# Substitutions in a minibinder against a sigma factor domain protein

The target was an RNA polymerase sigma factor 70 region 4 type 2 domain-containing protein from unclassified Chloroflexota.

Target sequence: MSAYVREAYRLTDRDLVRAAQAGDEHALDALLRALADELLPLASALAGASADADVLVGDTLSRVYERLTDLREPGAASGWARRVLVRRFIDGRRWSLRRPTYRLDAVTVAAELGTRPELIDLRDAVRDLRREDRALLVLHYWQGLSIAECARELGVPDGTAKSRLAKALERLRRRLGEADR

Starting binder sequence: MSEKELREKVEREEEEDIQEVIKAYRETMEAGDPELAFRVLVQGLTQVKFHYKLLFIVLFDPS

Backbone model:
């Protein structure tokens, strides 16, 4: 479906959500597909490996499905689904990859091919961060949220979010300095 | 290497890695699996762009 056609129909708008809440199975399917497409880039940034990202999206969508009728403001569905995704990532228990494990799908292989040594060291350093700290980096630098917005998403005071971000960056810098150029 | 030269090198490397993701996408499309091709493109570009953004911050942001 072209971007123009999707814009004209507003497939993730209030009407779609209301229809899905009312039990329209076609609207529900369309809503879940639209949310999956919206969530996939964020899930990839958080989870790192494609299989982990797919599991995170699926887990998030099943939570959204279970509680869709509880959503009072249909226009908030996308923001709500994102917050569910982040909380599920931080929880980590059901699909958590401890490390290191192998990845065999084409997306993981493509992402690792041709990778420069310093990027490999950075990727390892990011993987070794606590999940809350990785979420903070993704929310701030990938999603573009302010520190205050990140703090609200994570349920911590602003000063805590700022301190954690600074410490996470320092860990990444230290890791790259140890690896040399 | 100057900071300007290092920045240009990293930018070139990012573009090269982006092109590798696009190549993997095209090969997957040619193999007749458009659903996998879509995931290769989205997830591959996300991984490259996120990690290079962090690399730029770590290398070039003084804070």
């Amino acid at each position: 479906m072209s971007a123009y056609v999707r814009e004209a129909y507003r497939l993730t708008d209030r009407d779609l959500v209301r229809a899905a809440q009312a039990g329209d199975e076609h609207a529900l399917d369309a809503l879940l597909r639209a949310l999956a497409d919206e969530l996939l880039p964020l899930a990839s940034a958080l989870a790192g490996a494609s299989a982990d990202a797919d599991v995170l999206v699926g887990d998030t969508l099943s939570r959204v499905y279970e509680r869709l009728t509880d959503l009072r403001e249909p226009g908030a569905a996308s923001g709500w689904a994102r917050r569910v995704l982040v909380r599920r990532f931080i929880d980590g228990r059901r699909w958590s990859l401890r490390r290191p494990t192998y990845r065999l799908d084409a997306v993981t292989v493509a992402a690792e091919l041709g990778t420069r040594p310093e990027l490999i060291d950075l990727r390892d350093a990011v993987r070794d961060l606590r999940r809350e700290d990785r979420a903070l980096l993704v929310l701030h630098y990938w999603q573009g949220l302010s520190i205050a917005e990140c703090a609200r998403e994570l349920g911590v005071p602003d000063g805590t979010a700022k301190s954690r971000l600074a410490k996470a960056l320092e860990r990444l810098r230290r890791r790259l300095g140890e690896a040399d150029r | 290497m100057s900071e300007k030269e290092l920045r240009e090198k990293v930018e070139r490397e990012e573009e090269e890695d982006i092109q590798e993701v696009i190549k993997a996408y095209r090969e997957t499309m040619e193999a007749g699996d458009p659903e996998l091709a879509f995931r290769v493109l989205v997830q591959g570009l996300t991984q490259v762009k996120f990690h290079y953004k962090l690399l730029f911050i770590v290398l070039f942001d003084p804070s």

All structures and outcomes described here were computed predictions, and none was checked by experiment.

## 1. H51→F

Swapped into the starting binder, the first parent sequence, H51→F did not appreciably alter predicted binding. In the binder's second helix, histidine had rested against target L119 and R123. Phenylalanine kept R123 and exchanged L119 for L122 and V126, while binder K53 gained a hydrogen bond to the backbone of target Y141. Gains and losses apparently balanced, and the parent sequence was kept.

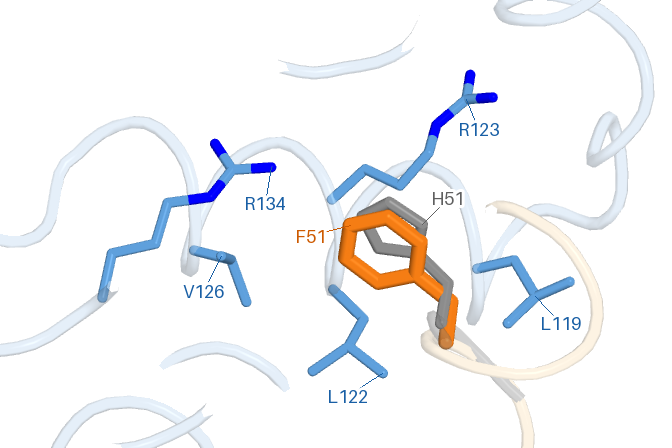
H51→F near target L119, L122, R123 and V126, with the old side chain gray, the new one orange and target residues blue. In every panel, a dashed line is a polar contact in that particular model; the discussion ignores those that don't recur across predictions.

## 2. Y52→V

The binder with Y52→V was predicted to underperform the parent sequence by a wide margin. Tyrosine had lain against target L119, and the variant could not be placed reliably on the target. Valine is short and favors helices less, so it may have lacked the reach or shape this site required. Y52 stayed.

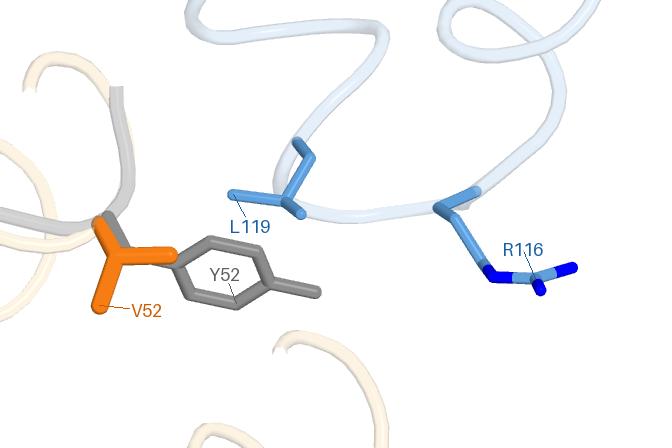
Y52→V beside target R116 and L119.

## 3. Q43→D

Q43→D likely disfavored complex formation, according to the prediction. This second-helix glutamine had touched target L40, S44 and S50 and hydrogen-bonded to D54. Aspartate made only a hydrogen bond to target S44, although binder Y52 gained one to target R116. The shorter side chain probably could not span the same surface, and it was not adopted.

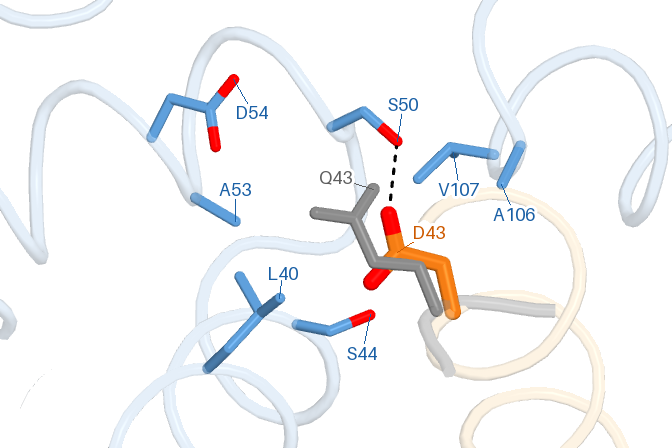
Q43→D among target L40, S44, S50 and D54.

## 4. V42→L

The V42→L substitution hurt predicted binding. Valine, in the second helix, had fitted against target L40 and P41, whereas the leucine design had no dependable bound arrangement. Both residues are hydrophobic, which suggested that size or branching mattered here. Valine was retained.

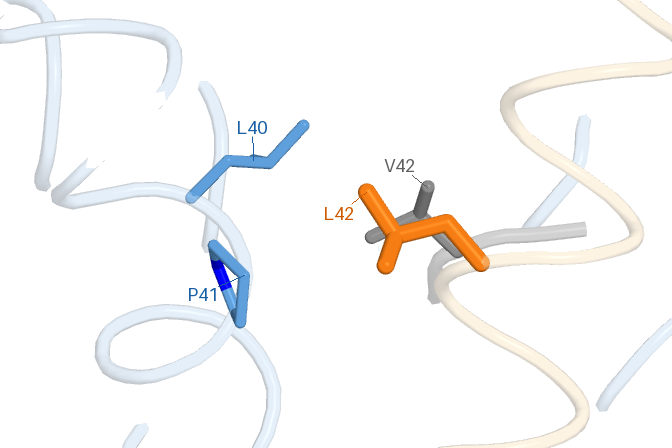
V42→L next to target L40 and P41.

## 5. F50→E

In mutant F50→E, predicted target binding was greatly diminished. Phenylalanine had projected from the second helix into a hydrophobic patch of target A45, L137, V138 and W142. The variant's position was uncertain, but losing the ring and burying a charge among nonpolar groups would both plausibly be costly. The design was dropped.

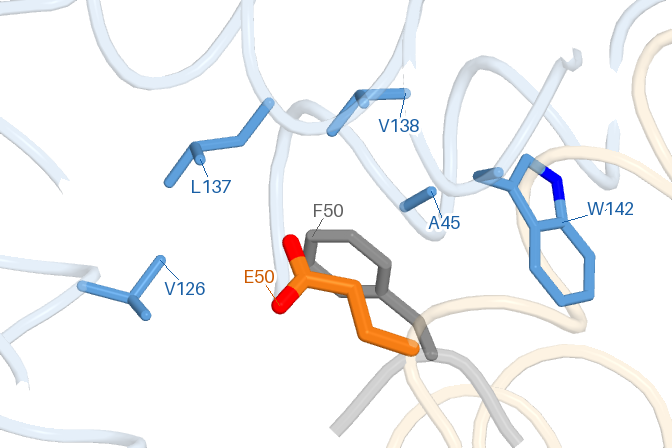
F50→E, overlaid on the parent's pose, with target A45, L137, V138 and W142.

## 6. V58→I

Introduced into the parent sequence, V58→I impaired modelled binding. Near the end of the second helix, valine had contacted target L172, R173 and L176. Isoleucine preserved the L172 and R173 contacts and a backbone hydrogen bond to R173, but lost L176. The extra carbon seemed to spoil a close fit, so V58 remained.

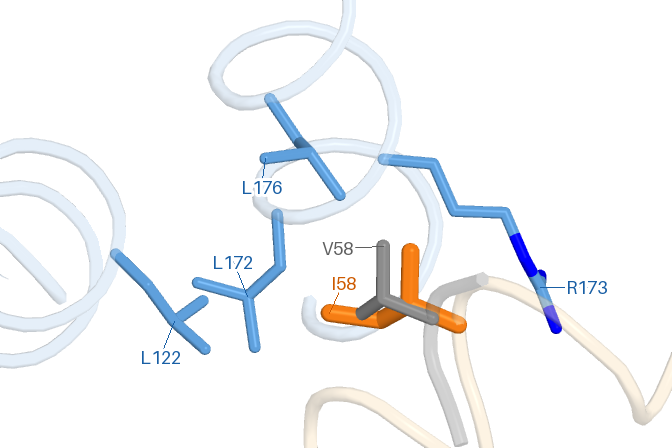
V58→I alongside target L172, R173 and L176.

## 7. L54→W

The binder with L54→W was expected to fall far short of the parent sequence. Leucine, a turn beyond binder F50, had met target L137. No trustworthy complex emerged with tryptophan, perhaps because its bulky indole could not fit the same space. The substitution was discarded.

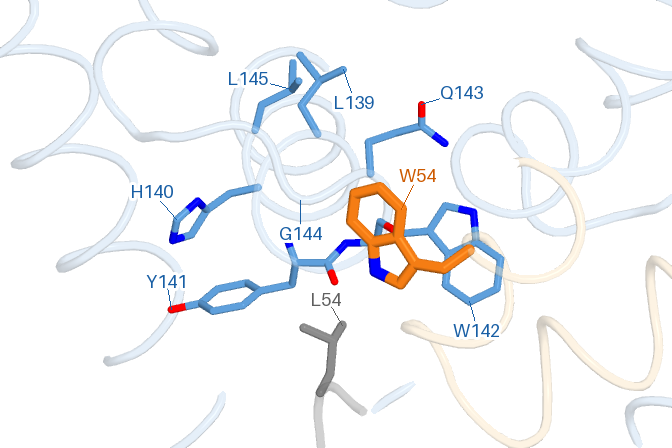
L54→W, superimposed on the parent's pose, near target H140, Y141 and W142.

## 8. I57→F

I57→F was computed to disfavor complex formation strongly. Isoleucine, late in the second helix, had touched target Y141 and L169, and the variant had no well-defined placement. A rigid ring may have suited this space less than a compact aliphatic group. The parent sequence stood.

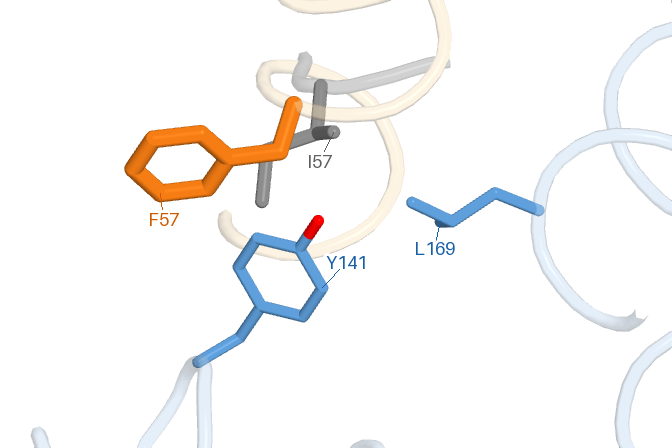
I57→F with target Y141 and L169.

## 9. G44→M + F50→W + S63→L

The G44→M + F50→W + S63→L substitutions hurt predicted binding severely and were set aside. Binder G44 had grazed target V107, F50 had occupied the hydrophobic patch, and terminal S63 had made a backbone hydrogen bond to target R173. All three residues grew, so crowding was plausible, but the complex was uncertain and no single substitution could be blamed.

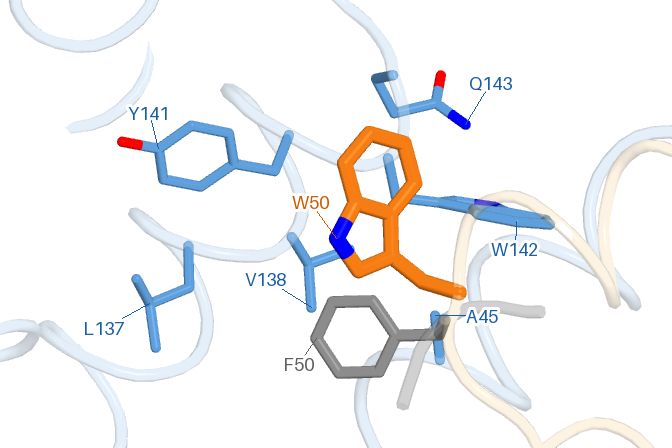
F50→W, laid onto the parent's pose, amid target A45, L137, V138 and W142.

## 10. K49→L

In mutant K49→L, predicted target binding was enhanced. Both side chains leaned from the second helix against target W142, but leucine probably gave the indole a better nonpolar partner, with no charge to keep solvated. Binder L54 also gained contact with target Y141, while binder Q47 lost its hydrogen bond to the backbone of target G48. This design became the parent sequence.

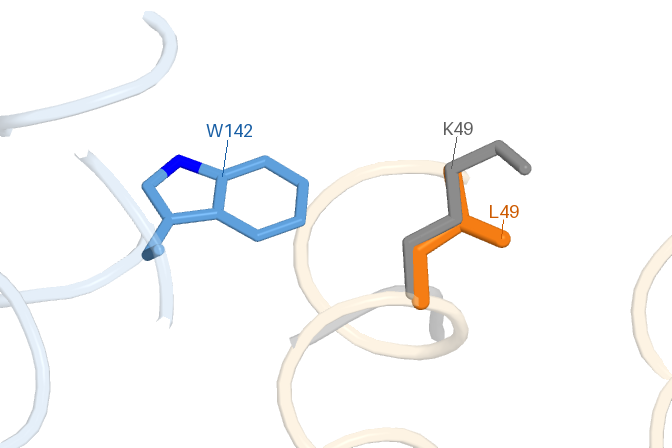
K49→L beside target W142.

## 11. E20→Q + D33→S + Q43→E

Swapped into the parent sequence, E20→Q + D33→S + Q43→E greatly boosted predicted binding. Binder position 20, in the first helix, lost its contact with target L113, and loop position 33 had no lasting contact before or after. E43 gave up target L40 and S44, stayed against S50 and V107, and formed a hydrogen bond to S50. Elsewhere, binder I18 gained target M1, binder I22 and Y25 gained target Y4, and binder T46 lost target S44.

The new first-helix contacts may have contributed, and glutamate, unlike the earlier aspartate, preserved glutamine's length. No substitution was tested alone, however, so the gain belonged to the set. All three joined L49 in the new parent sequence.

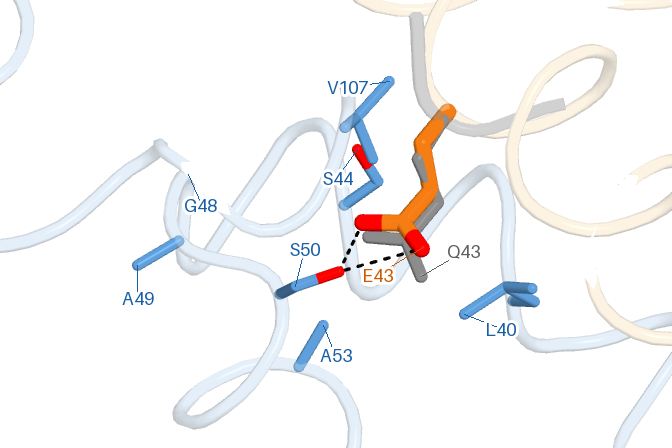
Q43→E among target L40, S44, S50 and V107.

## 12. V21→Y + Y52→L + S63→D

The binder with V21→Y + Y52→L + S63→D badly underperformed the parent sequence in the prediction and was not kept. Binder V21 had made no persistent contact, Y52 had touched target L119 and hydrogen-bonded to R116, and binder S63 had brushed target L169 and R173. The variant could not be positioned with confidence. Losing the tyrosine echoed design 2, though the other substitutions could also have mattered.

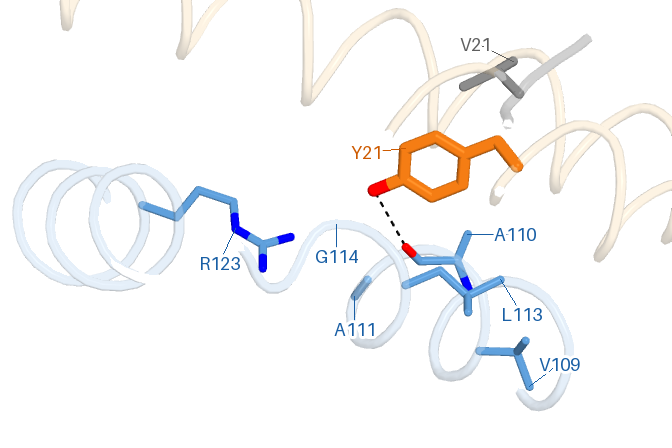
V21→Y near target V109, A110, A111 and L113.

## 13. Q47→V + Y52→K + D61→I

Q47→V + Y52→K + D61→I likely disfavored complex formation, with a large predicted loss and no reliable bound structure. Each original residue had made a hydrogen bond: Q47 to target S44, Y52 to target R116, and the D61 backbone to target R173. Valine lacked the polar amide, and lysine might have been repelled by R116, but these effects could not be separated. The parent sequence was unchanged.

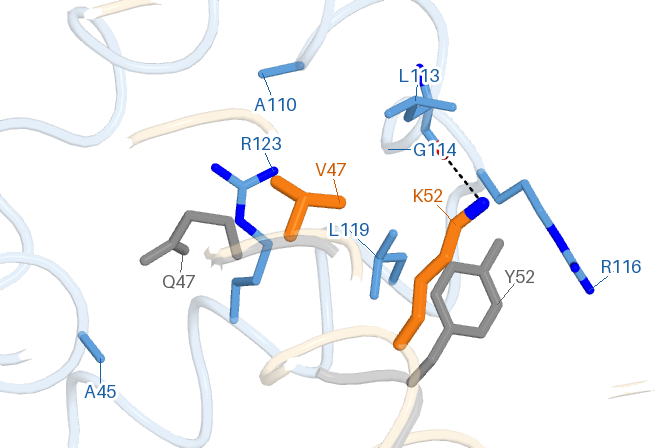
Q47→V + Y52→K with target A45, L113, R116 and L119.

## 14. I18→V + G44→A + K53→R

The I18→V + G44→A + K53→R substitutions hurt computed binding greatly. V18 no longer held target M1, A44 only skimmed target V109 and L113, and R53 kept little of lysine's contact with target Y141. Binder I22 and Y25 lost target Y4, binder F38 lost target R10, and binder E43 came near the like charge of target D54. New contacts from binder A24 to target V109 and binder T46 to target S44 evidently did not compensate. Three conservative substitutions together appeared to shift the interface, and none was carried forward.

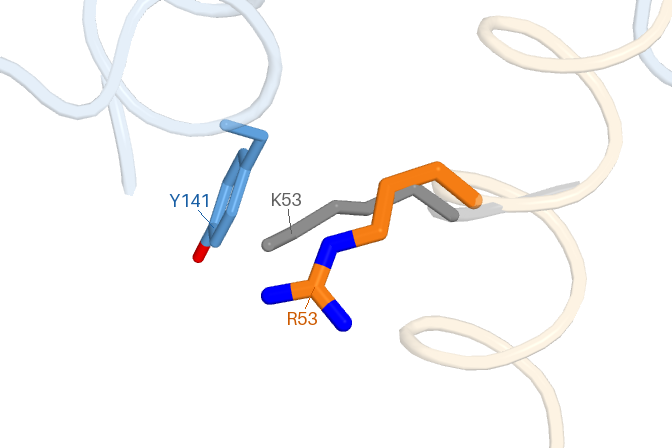
K53→R next to target Y141.

## 15. Y25→I + R39→L + L41→F

In mutant Y25→I + R39→L + L41→F, expected target binding was sharply diminished. Binder Y25 had lain against target Y4, and binder L41 against target Y4, E7 and A8. Binder R39 had formed a salt bridge with target D54 and a hydrogen bond to S50. Loss of those polar bonds or disturbed packing around Y4 could have been responsible, but the variant's structure was too uncertain to tell. The design was rejected.

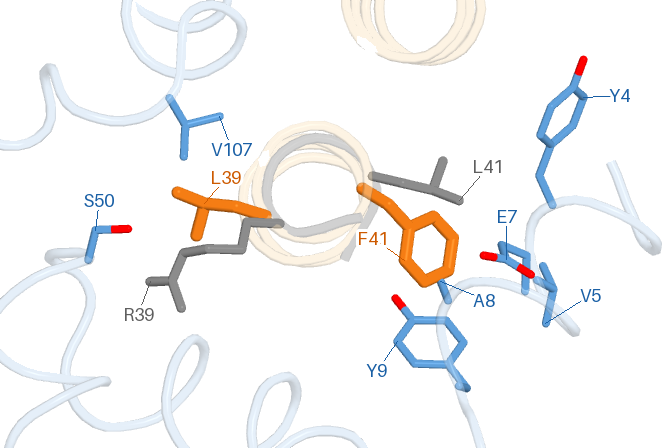
R39→L + L41→F, overlaid on the parent's pose, with target Y4, E7, A8 and S50.

## 16. F38→T

Placed in the parent sequence, F38→T heavily impaired predicted binding. The ring, early in the second helix, had rested on target R10 and D37, whereas threonine found no stable partner. Binder L36 gained target D105 and binder R39 gained target L40, but binder E43 lost target V107. A broad ring probably covered the charged side chains as a small polar group could not. F38 was retained.

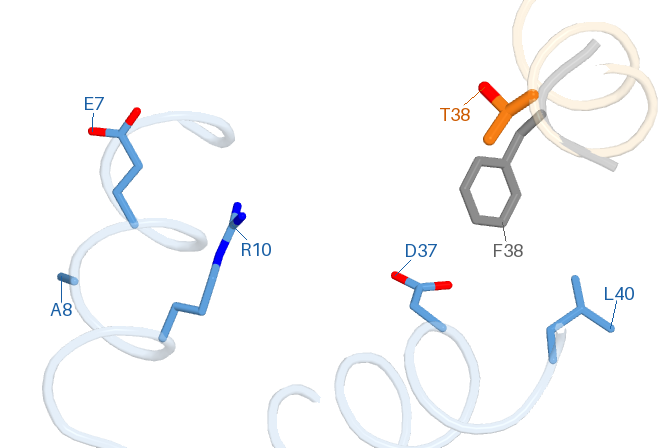
F38→T near target R10, D37 and L40.

## The best design and what the predictions favored

The best sequence was that of design 11: MSEKELREKVEREEEEDIQQVIKAYRETMEAGSPELAFRVLVEGLTQVLFHYKLLFIVLFDPS

It carried E20→Q + D33→S + Q43→E + K49→L, had a confidently modelled interface, and was predicted to bind far better than the starting binder.

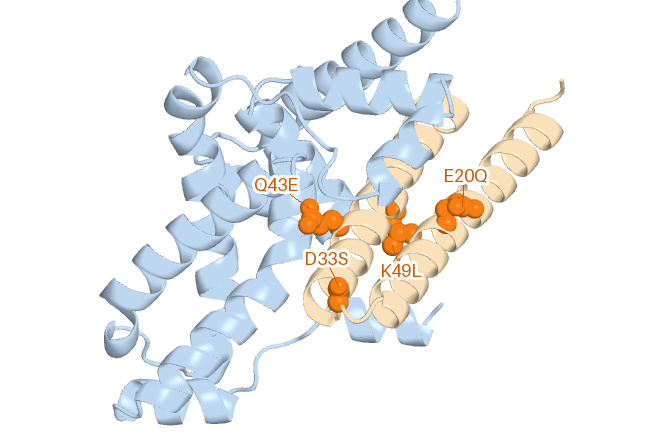
The final complex, with the target pale blue, the binder pale orange and side chains that differ from the start as orange spheres.

The predictions favored a closely fitted hydrophobic face on the binder's second helix. L49, F50, L54 and I57 covered the target surface around L137, Y141 and W142, flanked by small valines at binder positions 42 and 58. Phenylalanine was preferred to threonine at 38 and tyrosine to valine at 52, while 51 accepted histidine or phenylalanine.

Around that face, the best design used long polar side chains at 39, 43 and 47 to reach target D54, S50 and S44. Its acidic E13, E16 and D17 paired with target R116, an arrangement never varied, and its I18, I22, Y25 and L41 covered the target's amino-terminal end.

The predictions argued against a negative charge at binder position 50, shorter side chains at 38, 43 or 52, and the bulkier replacements tried at 42, 54, 57 and 58. Matching shape appeared to matter more than adding hydrophobic bulk.